# Fitting an antibody to sporulation protein YqfC

A surface that mixes oily side chains, exposed backbone and charges poses a chemical problem: a binder must cover the nonpolar parts without stranding polar groups away from water. Sporulation protein YqfC of Ferroacidibacillus organovorans presented such a surface to an antibody Fv.

Target sequence: MRRTWRERTERFAGDVLQIPKDTLSRLPRVTLIKDMQAVVENYTGIRSYGSQEICIAFVDQELVLQGEGMEIRSIYPEEIVIEGRILATAWRN

Starting antibody: VH: QVQLVESGPGLVQPSQSLSITCTVSGFSSTNHVDHWVRQSPGKGLEWLGVIYSFGLTLYNAAFISRLSITKDNSKSQVFFKMNSLQPNDTAVYYCDRSEFGKGFLEYWGQGTLVTVSA VL: DVLMTQSPLSLPVSLGDQASISCRSSQTLVKRRSQRYLEWYLQKPGQSPKLLIYKVSNRAYGVPDRFSGSGSGTDFTLKISRVEAEDLGVYYCFQGGDRTATFGGGTKLEIK

The predicted pose of the binder on its target:
């Protein structure tokens, strides 16, 4: 009832959210609290989102989070907070 | 010059649904965020929810069971639907747009009054 | 939920005076790497609210430099260095740092 994506994973071509240009001066950072929360900093966009997969863009890479019942808890230019059951993380070019 | 225009029904009967269309012109960025806010004498300003340009929605917990925000980017329109209105939902309803990374409620419509009869 | 409490409810001033409006949050606003999403809005009579200050202290485009914002933790202040007639209206603080954004109750700036 309180979540809008628990039923589906959606994937879009290209970046679907873009951050203003001065991100080159800040290193990517991903902070995990066990399998419960991910804080993603200095991203450049969101490529896809869903309860089972979330893809976050960086300058040269993307971060893929895989899990169950994941939701974007908050979204700001500086960071995204993801909560749920996070089962795997992977970096792709 | 950015303009937001809300188009809604004015009068709603109790337990009926409210639909409002927000039409945006003069905004050139595709990296936008659209919010809905209402204002009433008893409750002041209340933030209702947001939709991002790519379709992600987040709702005020008090409204999430009866609120749906959708949009059509090709027409630069945002749609607000709220079910099960009661008299205390009488308010001026605003749509708001910002460029992501700016202030949250950068551009406001002039608002549309929705009255729910007693 | 974060409750935003403003004071005073009404602030009568003379033109040219400094005005100071307070906003207090019920919880420390979340600080995301030096950023707090605390904003100020002015609603002039008969108009929609208009953004004045975002991220505590940044003036929105076109806002005169007589407006300044400050604060940290739970306590935030809007100052107007020299009040002009066009500043009349109701000032609202707003926190946008969580899924449920909230407004303060408003402070009416009145010219004596």
């Amino acid at each position: 009832m309180r979540r809008t994506w628990r039923e589906r994973t959606e994937r879009f071509a290209g970046d679907v959210l873009q951050i203003p240009k001065d991100t080159l001066s800040r290193l990517p950072r991903v902070t995990l609290i066990k399998d419960m929360q991910a804080v993603v900093e200095n991203y450049t966009g969101i490529r896809s989102y869903g309860s089972q997969e979330i893809c976050i863009a960086f300058v040269d890479q993307e971060l893929v989070l895989q899990g169950e019942g994941m939701e974007i808890r908050s979204i700001y230019p500086e960071e995204i907070v993801i909560e749920g059951r996070i089962l795997a993380t992977a970096w792709r070019n | 010059q950015v303009q937001l225009v809300e188009s809604g029904p004015g009068l709603v009967q109790p337990s009926q649904s409210l639909s409002i269309t927000c039409t945006v012109s003069g905004f050139s960025s595709t990296n936008h965020v659209d919010h809905w806010v209402r204002q009433s004498p008893g409750k002041g300003l209340e933030w209702l929810g947001v939709i991002y340009s790519f379709g992600l929605t987040l709702y005020n917990a008090a409204f999430i069971s009866r609120l749906s925000i959708t949009k059509d980017n090709s027409k630069s329109q945002v749609f607000f639907k709220m079910n099960s209105l009661q008299p205390n939902d009488t308010a001026v309803y605003y749509c708001d747009r910002s460029e992501f990374g700016k202030g949250f409620l950068e551009y406001w419509g002039q608002g549309t009054l929705v009255t729910v009869s007693a | 939920d974060v409750l935003m409490t403003q004071s005073p409810l009404s602030l009568p001033v003379s033109l040219g005076d400094q005005a100071s409006i307070s906003c207090r949050s019920s919880q420390t606003l979340v600080k995301r790497r030096s950023q707090r999403y605390l904003e100020w809005y002015l609603q002039k009579p008969g108009q929609s609210p208009k953004l004045l200050i975002y991220k505590v202290s940044n003036r929105a485009y076109g806002v005169p430099d007589r407006f300044s914002g400050s604060g940290s933790g739970t306590d935030f202040t809007l100052k107007i260095s020299r009040v002009e007639a066009e500043d009349l209206g109701v000032y609202y603080c707003f926190q946008g740092g969580d899924r449920t954004a909230t407004f303060g109750g408003g402070t009416k700036l009145e010219i004596k």

Every structure and binding effect described here was predicted by computation, not measured. Antibody residues are marked heavy or light, and all others belong to the target. Numbering runs sequentially along each chain.

## Heavy Leu56 to Tyr, light Arg33 to Tyr

Against the starting design, this mutant likely lost on binding. Heavy Tyr56 still lay against target Tyr49 and Ile72, but a backbone hydrogen bond to Tyr49 gave way to a bond with Ile72. Light residue 33 left Glu78 for Ile33 and Gln37 as the antibody shifted. The starting design remained the current lead.

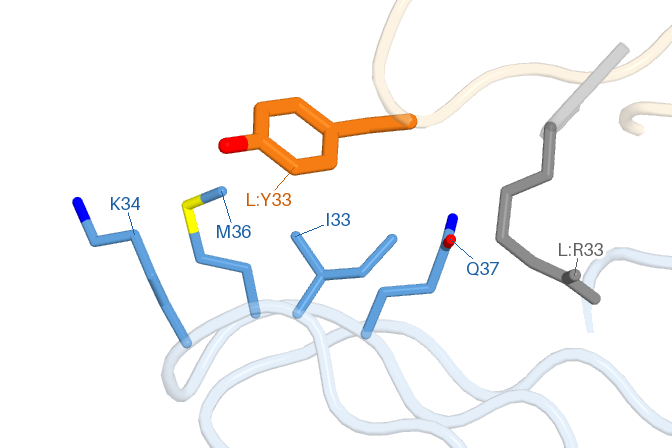
Light Arg33 to Tyr near target Ile33 and Gln37, with the old binder laid onto the new pose (old side chain gray, new orange, target blue). Each close-up shows one of several predicted models, with close polar atoms joined by dashes; the discussion ignores those that don't recur across predictions.

## Heavy Gly101 to Met, light Gly96 to Ser

According to the prediction, these changes made the antibody better at holding the target. Where glycine had only grazed Pro77, heavy Met101 covered Tyr43, Thr44 and Pro77. Light residue 96 lost its backbone hydrogen bond to Tyr76, while heavy Phe54 moved from Val16 and Leu17 onto Ile72 and Ile75. Added nonpolar burial plausibly helped, though neither change was tested alone. Both entered the current lead.

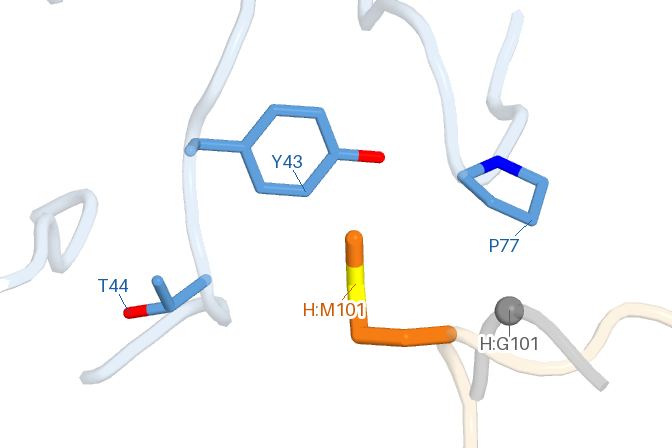
Heavy Gly101 to Met, overlaid beside target Tyr43, Thr44 and Pro77.

## Heavy Tyr52 to Arg

With heavy Arg52, the antibody was predicted to grip the target far worse. The tyrosine had rested on Ile75, and the mutant could not be placed reliably. A charged group was probably a poor substitute for a ring beside this oily side chain.

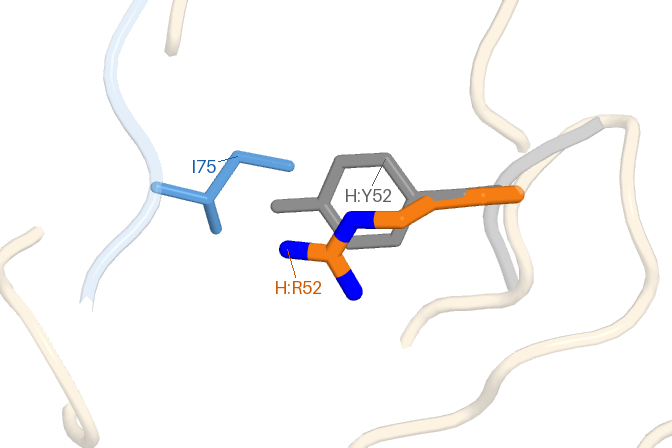
Heavy Tyr52 to Arg, laid onto the earlier pose beside target Ile75.

## Heavy Leu56 to Gln, light Arg99 to Trp

This pair gave a looser predicted binder than the current lead. Heavy Gln56 kept Tyr49 but exchanged Ile72 for Ile75, bringing an amide into nonpolar surroundings. Light Trp99 lacked the arginine's hydrogen bond to the Ile72 backbone and only brushed Arg73 and Tyr76. Either change could have been costly.

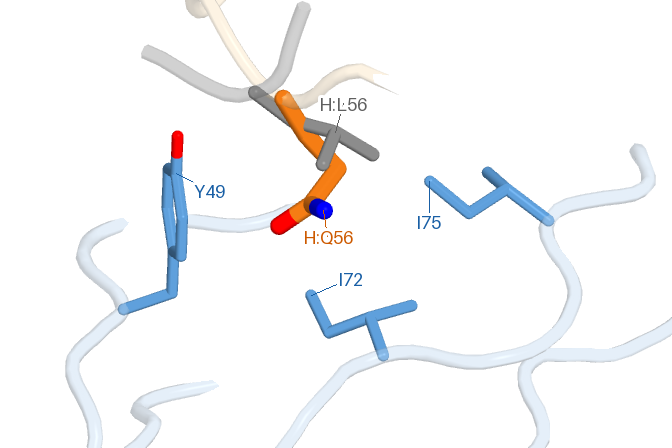
Heavy Leu56 to Gln among target Tyr49, Ile72 and Ile75.

## Heavy Phe100 to Leu, heavy Lys102 to Leu, light Lys31 to His

With these changes, the modelled hold on the target tightened. Light His31 settled against Tyr76, where lysine had found no lasting partner. Heavy Leu100 met Tyr43 and Ile75 more lightly than phenylalanine had, and heavy residue 102 stayed at the fringe of Pro77. In the shifted pose, heavy Asn31 bonded to the backbone of Ile46 instead of Thr44, and light Arg33 reached Glu41. The credit could not be divided, and all three changes were carried forward.

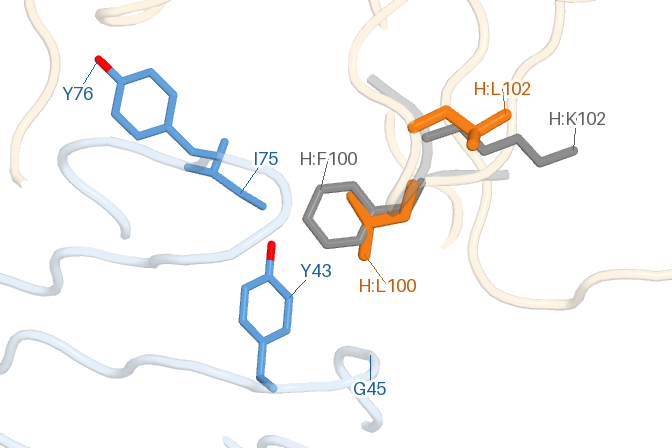
Heavy Phe100 to Leu and Lys102 to Leu, with target Tyr43, Gly45, Ile75 and Tyr76.

## Light Tyr37 to Asn, light Asp98 to Val

These changes yielded a mutant expected to grip less firmly than the current lead. Light Asn37 retained Tyr76 but lost the tyrosine's contact with Pro77 and hydrogen bond to Glu78. Light Val98 gave up a salt bridge to Arg73 and a backbone hydrogen bond to Tyr76. The missing polar partnerships offered a plausible explanation.

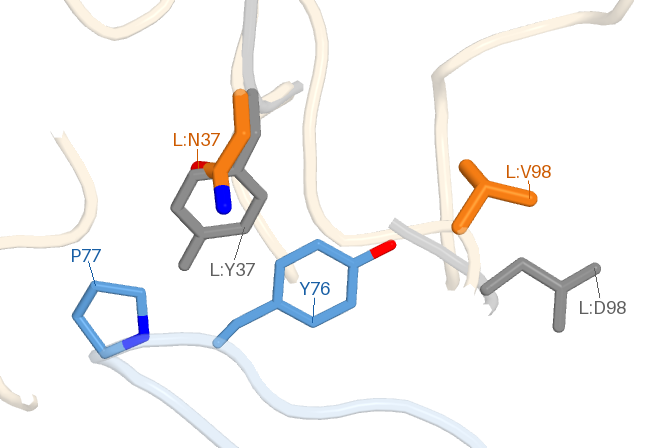
Light Tyr37 to Asn and Asp98 to Val, overlaid near target Tyr76 and Pro77.

## Heavy Phe54 to Trp, heavy Met101 to Val, light Asp98 to Met

Against the current lead, this mutant likely lost heavily on binding. Heavy Phe54 had touched Ile46, Tyr49, Ile72 and Ile75; with the bulkier tryptophan, both it and heavy Leu56 lost Ile72. Heavy Val101 traded Pro77 for Thr44, and light Met98 kept neither of the aspartate's links to Arg73 and Tyr76.

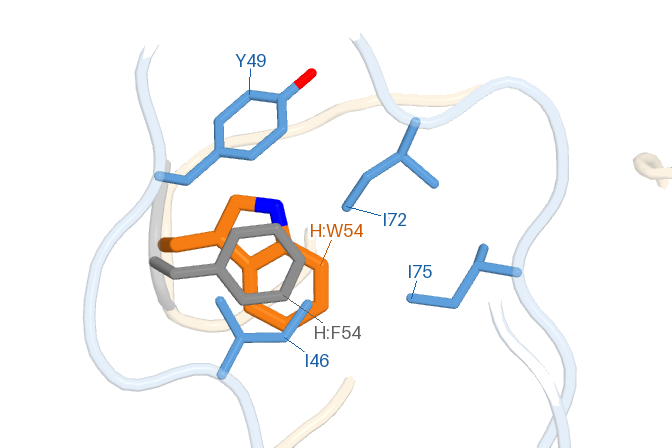
Heavy Phe54 to Trp among target Ile46, Tyr49, Ile72 and Ile75.

## Heavy Leu56 to Pro, light Arg33 to Tyr, light Tyr37 to Ser

By prediction, this combination made the antibody much worse at holding the target. Heavy Pro56 lost Ile72, light Tyr33 lost the salt bridge to Glu41, and light Ser37 merely skimmed Pro77 where tyrosine had spanned Tyr76 to Glu78. The antibody adopted a different pose, perhaps because both chains had lost anchors.

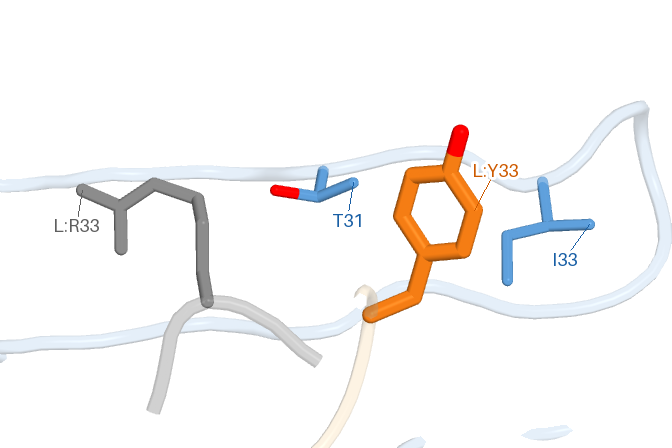
Light Arg33 to Tyr, overlaid near target Thr31 and Ile33.

## Light Arg32 to Asn, light Tyr37 to Arg

With this pair, the antibody gripped worse in the model. Light Asn32 abandoned the arginine's contact with Val39 and salt bridge to Glu79. Light Arg37 kept Tyr76 and Pro77 and turned the hydrogen bond with Glu78 into a salt bridge, which apparently did not compensate.

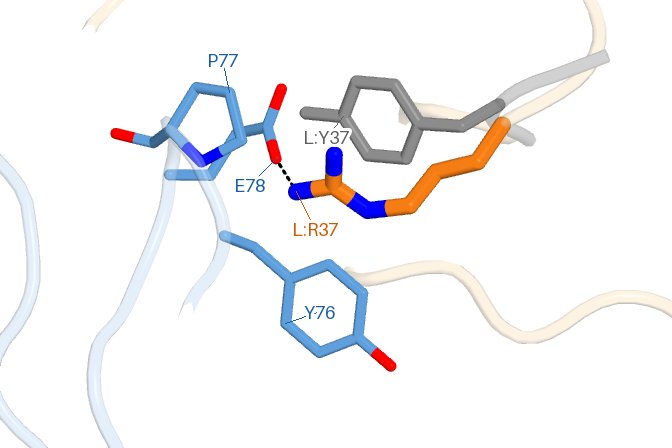
Light Tyr37 to Arg beside target Tyr76, Pro77 and Glu78.

## Heavy Asn31 to Asp, heavy Phe54 to Tyr, heavy Met101 to Pro

The resulting mutant was a far looser predicted binder than the current lead. No dependable structure emerged, so the cause remained uncertain. The changes put a charge where heavy Asn31 had bonded to the Ile46 backbone, a hydroxyl near the target's isoleucines, and a rigid proline where methionine had reached Tyr43 and Pro77.

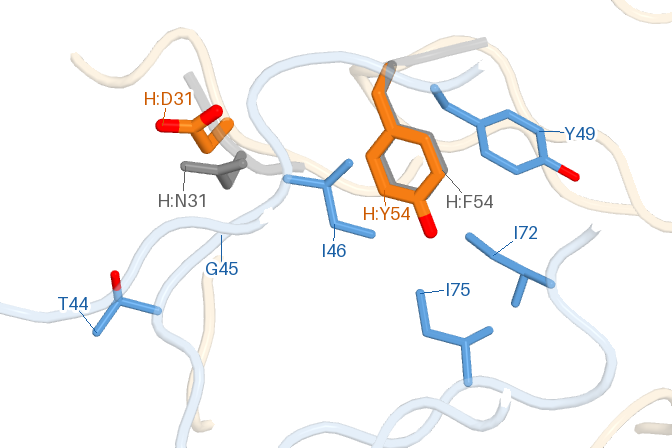
Heavy Phe54 to Tyr and Asn31 to Asp, laid onto the earlier pose near target Gly45, Ile46 and Tyr49.

## Heavy Tyr52 to Ala, heavy Leu102 to Phe, heavy Gly103 to Asn

With these changes, the computed hold loosened sharply. Heavy Ala52 no longer reached Ile75. Heavy Phe102 stayed marginal to Pro77, while heavy Asn103 met that proline more fully than glycine had. Given the earlier arginine result, removing the heavy Tyr52 ring was the leading suspect.

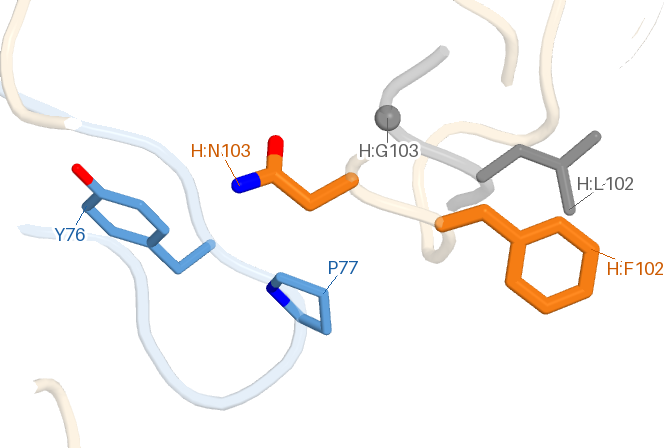
Heavy Gly103 to Asn and Leu102 to Phe near target Tyr76 and Pro77.

## Light Arg32 to Tyr

Light Tyr32 yielded a mutant predicted to grip less firmly than the current lead. It hydrogen-bonded to Glu41 and leaned on Glu78 and Glu79, but the salt bridge to Glu79 was gone. This isolated change suggested that the acidic patch favored a positive partner here over a neutral ring.

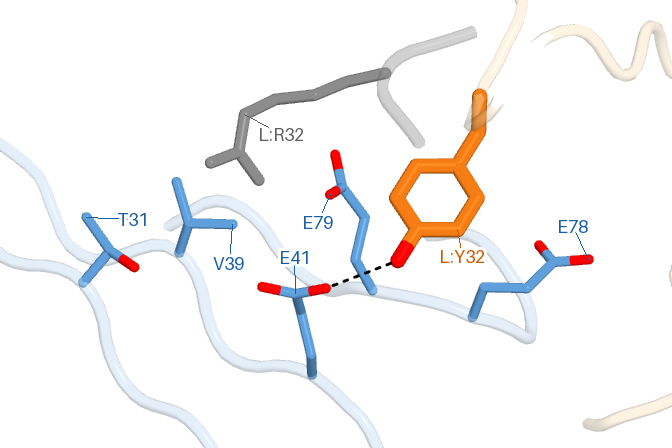
Light Arg32 to Tyr with target Val39, Glu41, Glu78 and Glu79.

## Heavy Phe54 to Trp, heavy Leu56 to Phe, light His31 to Tyr

Against the current lead, these larger side chains likely lost by a wide margin. Heavy Trp54 relinquished Tyr49 and Ile72, although heavy Phe56 kept both and light Tyr31 stayed on Tyr76. Light Asp98 also lost its backbone bond to Tyr76. Crowding between the neighboring heavy-chain rings may have displaced the antibody.

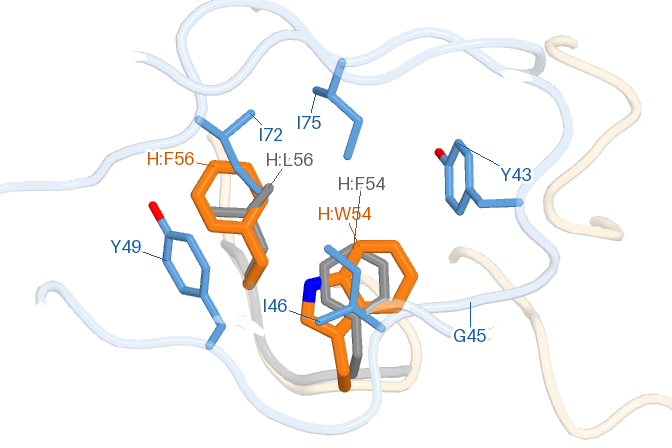
Heavy Phe54 to Trp and Leu56 to Phe, overlaid near target Ile46, Tyr49, Ile72 and Ile75.

## Heavy Phe54 to Tyr, light Arg99 to Asn

According to the prediction, this pair left the antibody far worse at holding the target. Heavy Phe54 had occupied the isoleucine cluster, and light Arg99 had bonded to the Ile72 backbone while lying along Arg73. The mutant's placement was too uncertain for new contacts to explain the result.

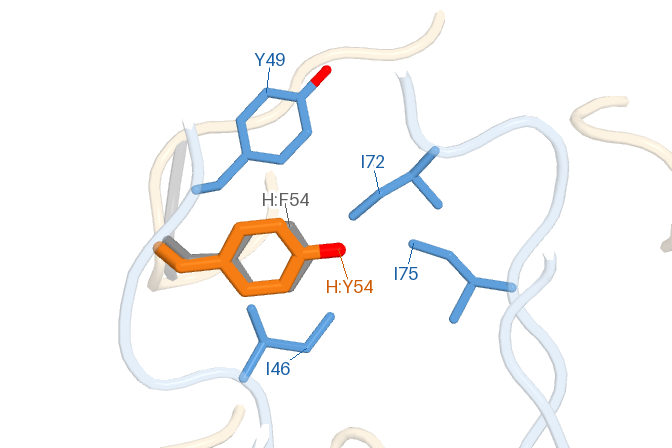
Heavy Phe54 to Tyr with target Ile46, Tyr49, Ile72 and Ile75.

## Heavy Phe54 to Trp, light Arg33 to Asn

With these changes, the antibody was expected to grip much worse. Heavy Trp54 again missed Ile72, and light Asn33 exchanged the Glu41 salt bridge for simple contact with Glu79. Every tryptophan mutant at heavy position 54 had lost that Ile72 contact, suggesting a poor fit, though the change never appeared alone.

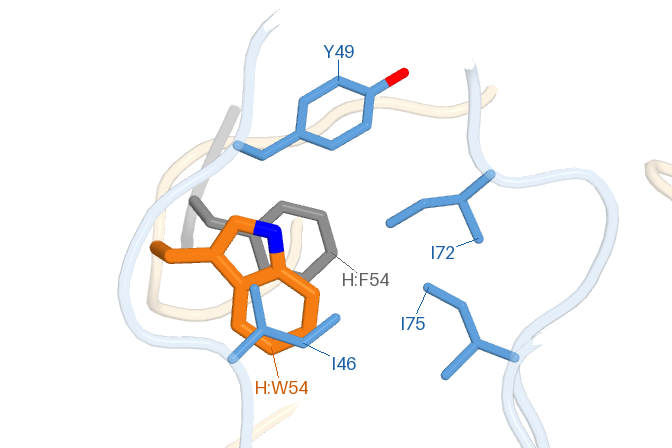
Heavy Phe54 to Trp beside target Ile46, Tyr49, Ile72 and Ile75.

## Heavy Leu56 to Glu, light Gly97 to Ala

This mutant was computed to bind far more loosely than the current lead. Leucine had covered Tyr49 and Ile72, whereas heavy Glu56 scarcely reached Tyr49. Light residue 97 remained peripheral to Tyr76, and light Arg99 lost its bond to Ile72. A carboxylate probably resisted shedding water against this nonpolar patch.

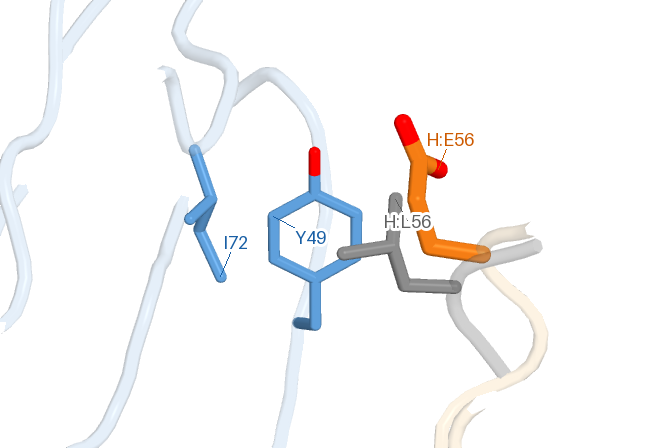
Heavy Leu56 to Glu near target Tyr49 and Ile72.

## Heavy Tyr52 to Lys, light Tyr37 to Arg, light Gly97 to Glu

With these added charges, the predicted hold loosened greatly. They replaced the rings that had covered Ile75 through Glu78, along with a glycine near Tyr76. Burying charges there was probably costly, but no trustworthy pose was available to show it.

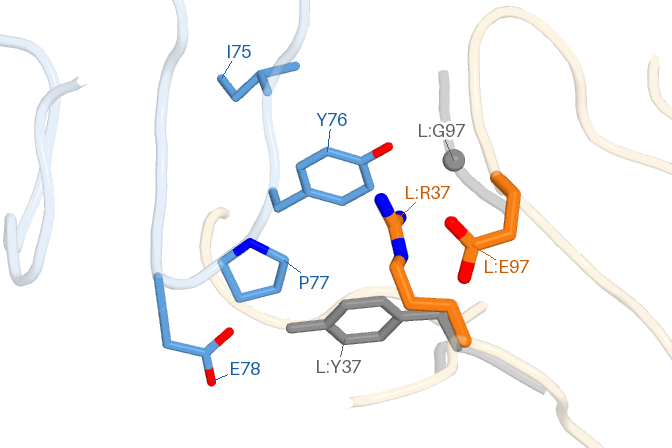
Light Tyr37 to Arg and Gly97 to Glu, laid onto the earlier pose near target Ile75 through Glu78.

## Heavy Met101 to Leu

Heavy Leu101 yielded a mutant predicted to grip more firmly than the current lead. It kept methionine's contacts with Tyr43 and Pro77 and added Thr44, although light His31 left Tyr76 and light Arg32 left Val39. Some weaker mutants had also reached Thr44, so leucine's shape and lower flexibility may have mattered more than that contact. The change was kept.

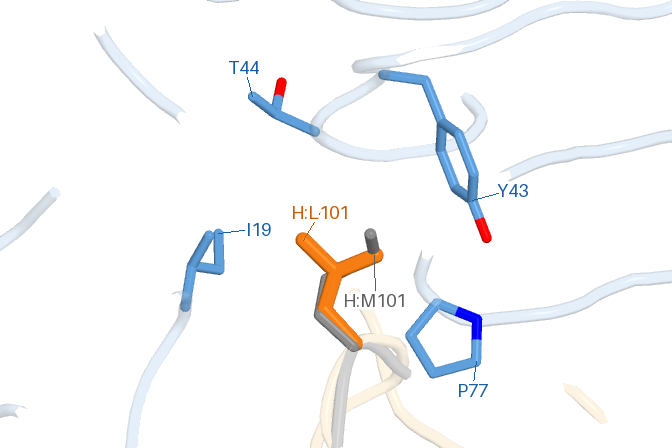
Heavy Met101 to Leu, overlaid beside target Tyr43, Thr44 and Pro77.

## What this target wanted from a binder

The best design carried heavy Leu100, Leu101 and Leu102 with light His31 and Ser96. It was predicted to bind far better than the start, with a confidently modelled interface.

Final antibody: VH: QVQLVESGPGLVQPSQSLSITCTVSGFSSTNHVDHWVRQSPGKGLEWLGVIYSFGLTLYNAAFISRLSITKDNSKSQVFFKMNSLQPNDTAVYYCDRSELLLGFLEYWGQGTLVTVSA VL: DVLMTQSPLSLPVSLGDQASISCRSSQTLVHRRSQRYLEWYLQKPGQSPKLLIYKVSNRAYGVPDRFSGSGSGTDFTLKISRVEAEDLGVYYCFQSGDRTATFGGGTKLEIK

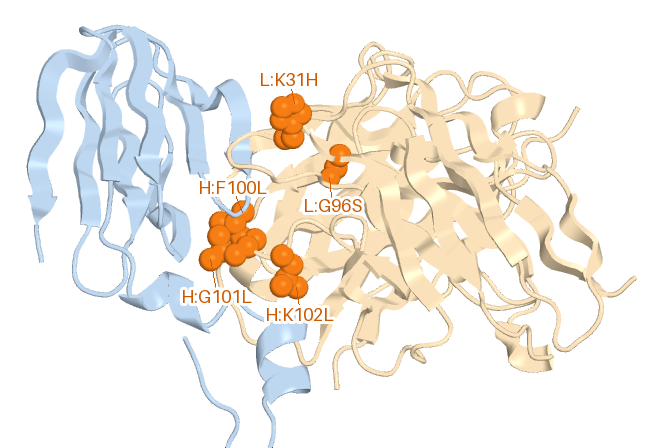
The whole final complex, with the target pale blue, the antibody pale orange and side chains that differ from the start as orange spheres.

On the heavy chain, the predictions favored nonpolar side chains of suitable size: Phe54 and Leu56 over the target's Ile46, Tyr49, Ile72 and Ile75 cluster, and the ring of heavy Tyr52 on Ile75. Heavy Leu101 suited Tyr43, Thr44 and Pro77, while heavy Asn31 supplied a hydrogen bond to the Ile46 backbone.

On the light chain, they favored polar partners: light Arg32, Arg33 and Lys55 opposite target Glu79, Glu41 and Glu78 respectively, light Tyr37 across Tyr76 to Glu78, and light Asp98 and Arg99 bonding along the strand from Ile72 to Tyr76.

Single changes supported heavy Tyr52, heavy Leu101 and light Arg32 most directly. Largely from combined changes, the predictions argued against charge at heavy 52 or 56, a larger or hydroxylated ring at heavy 54, and removing the light-chain arginines that faced the target's glutamates.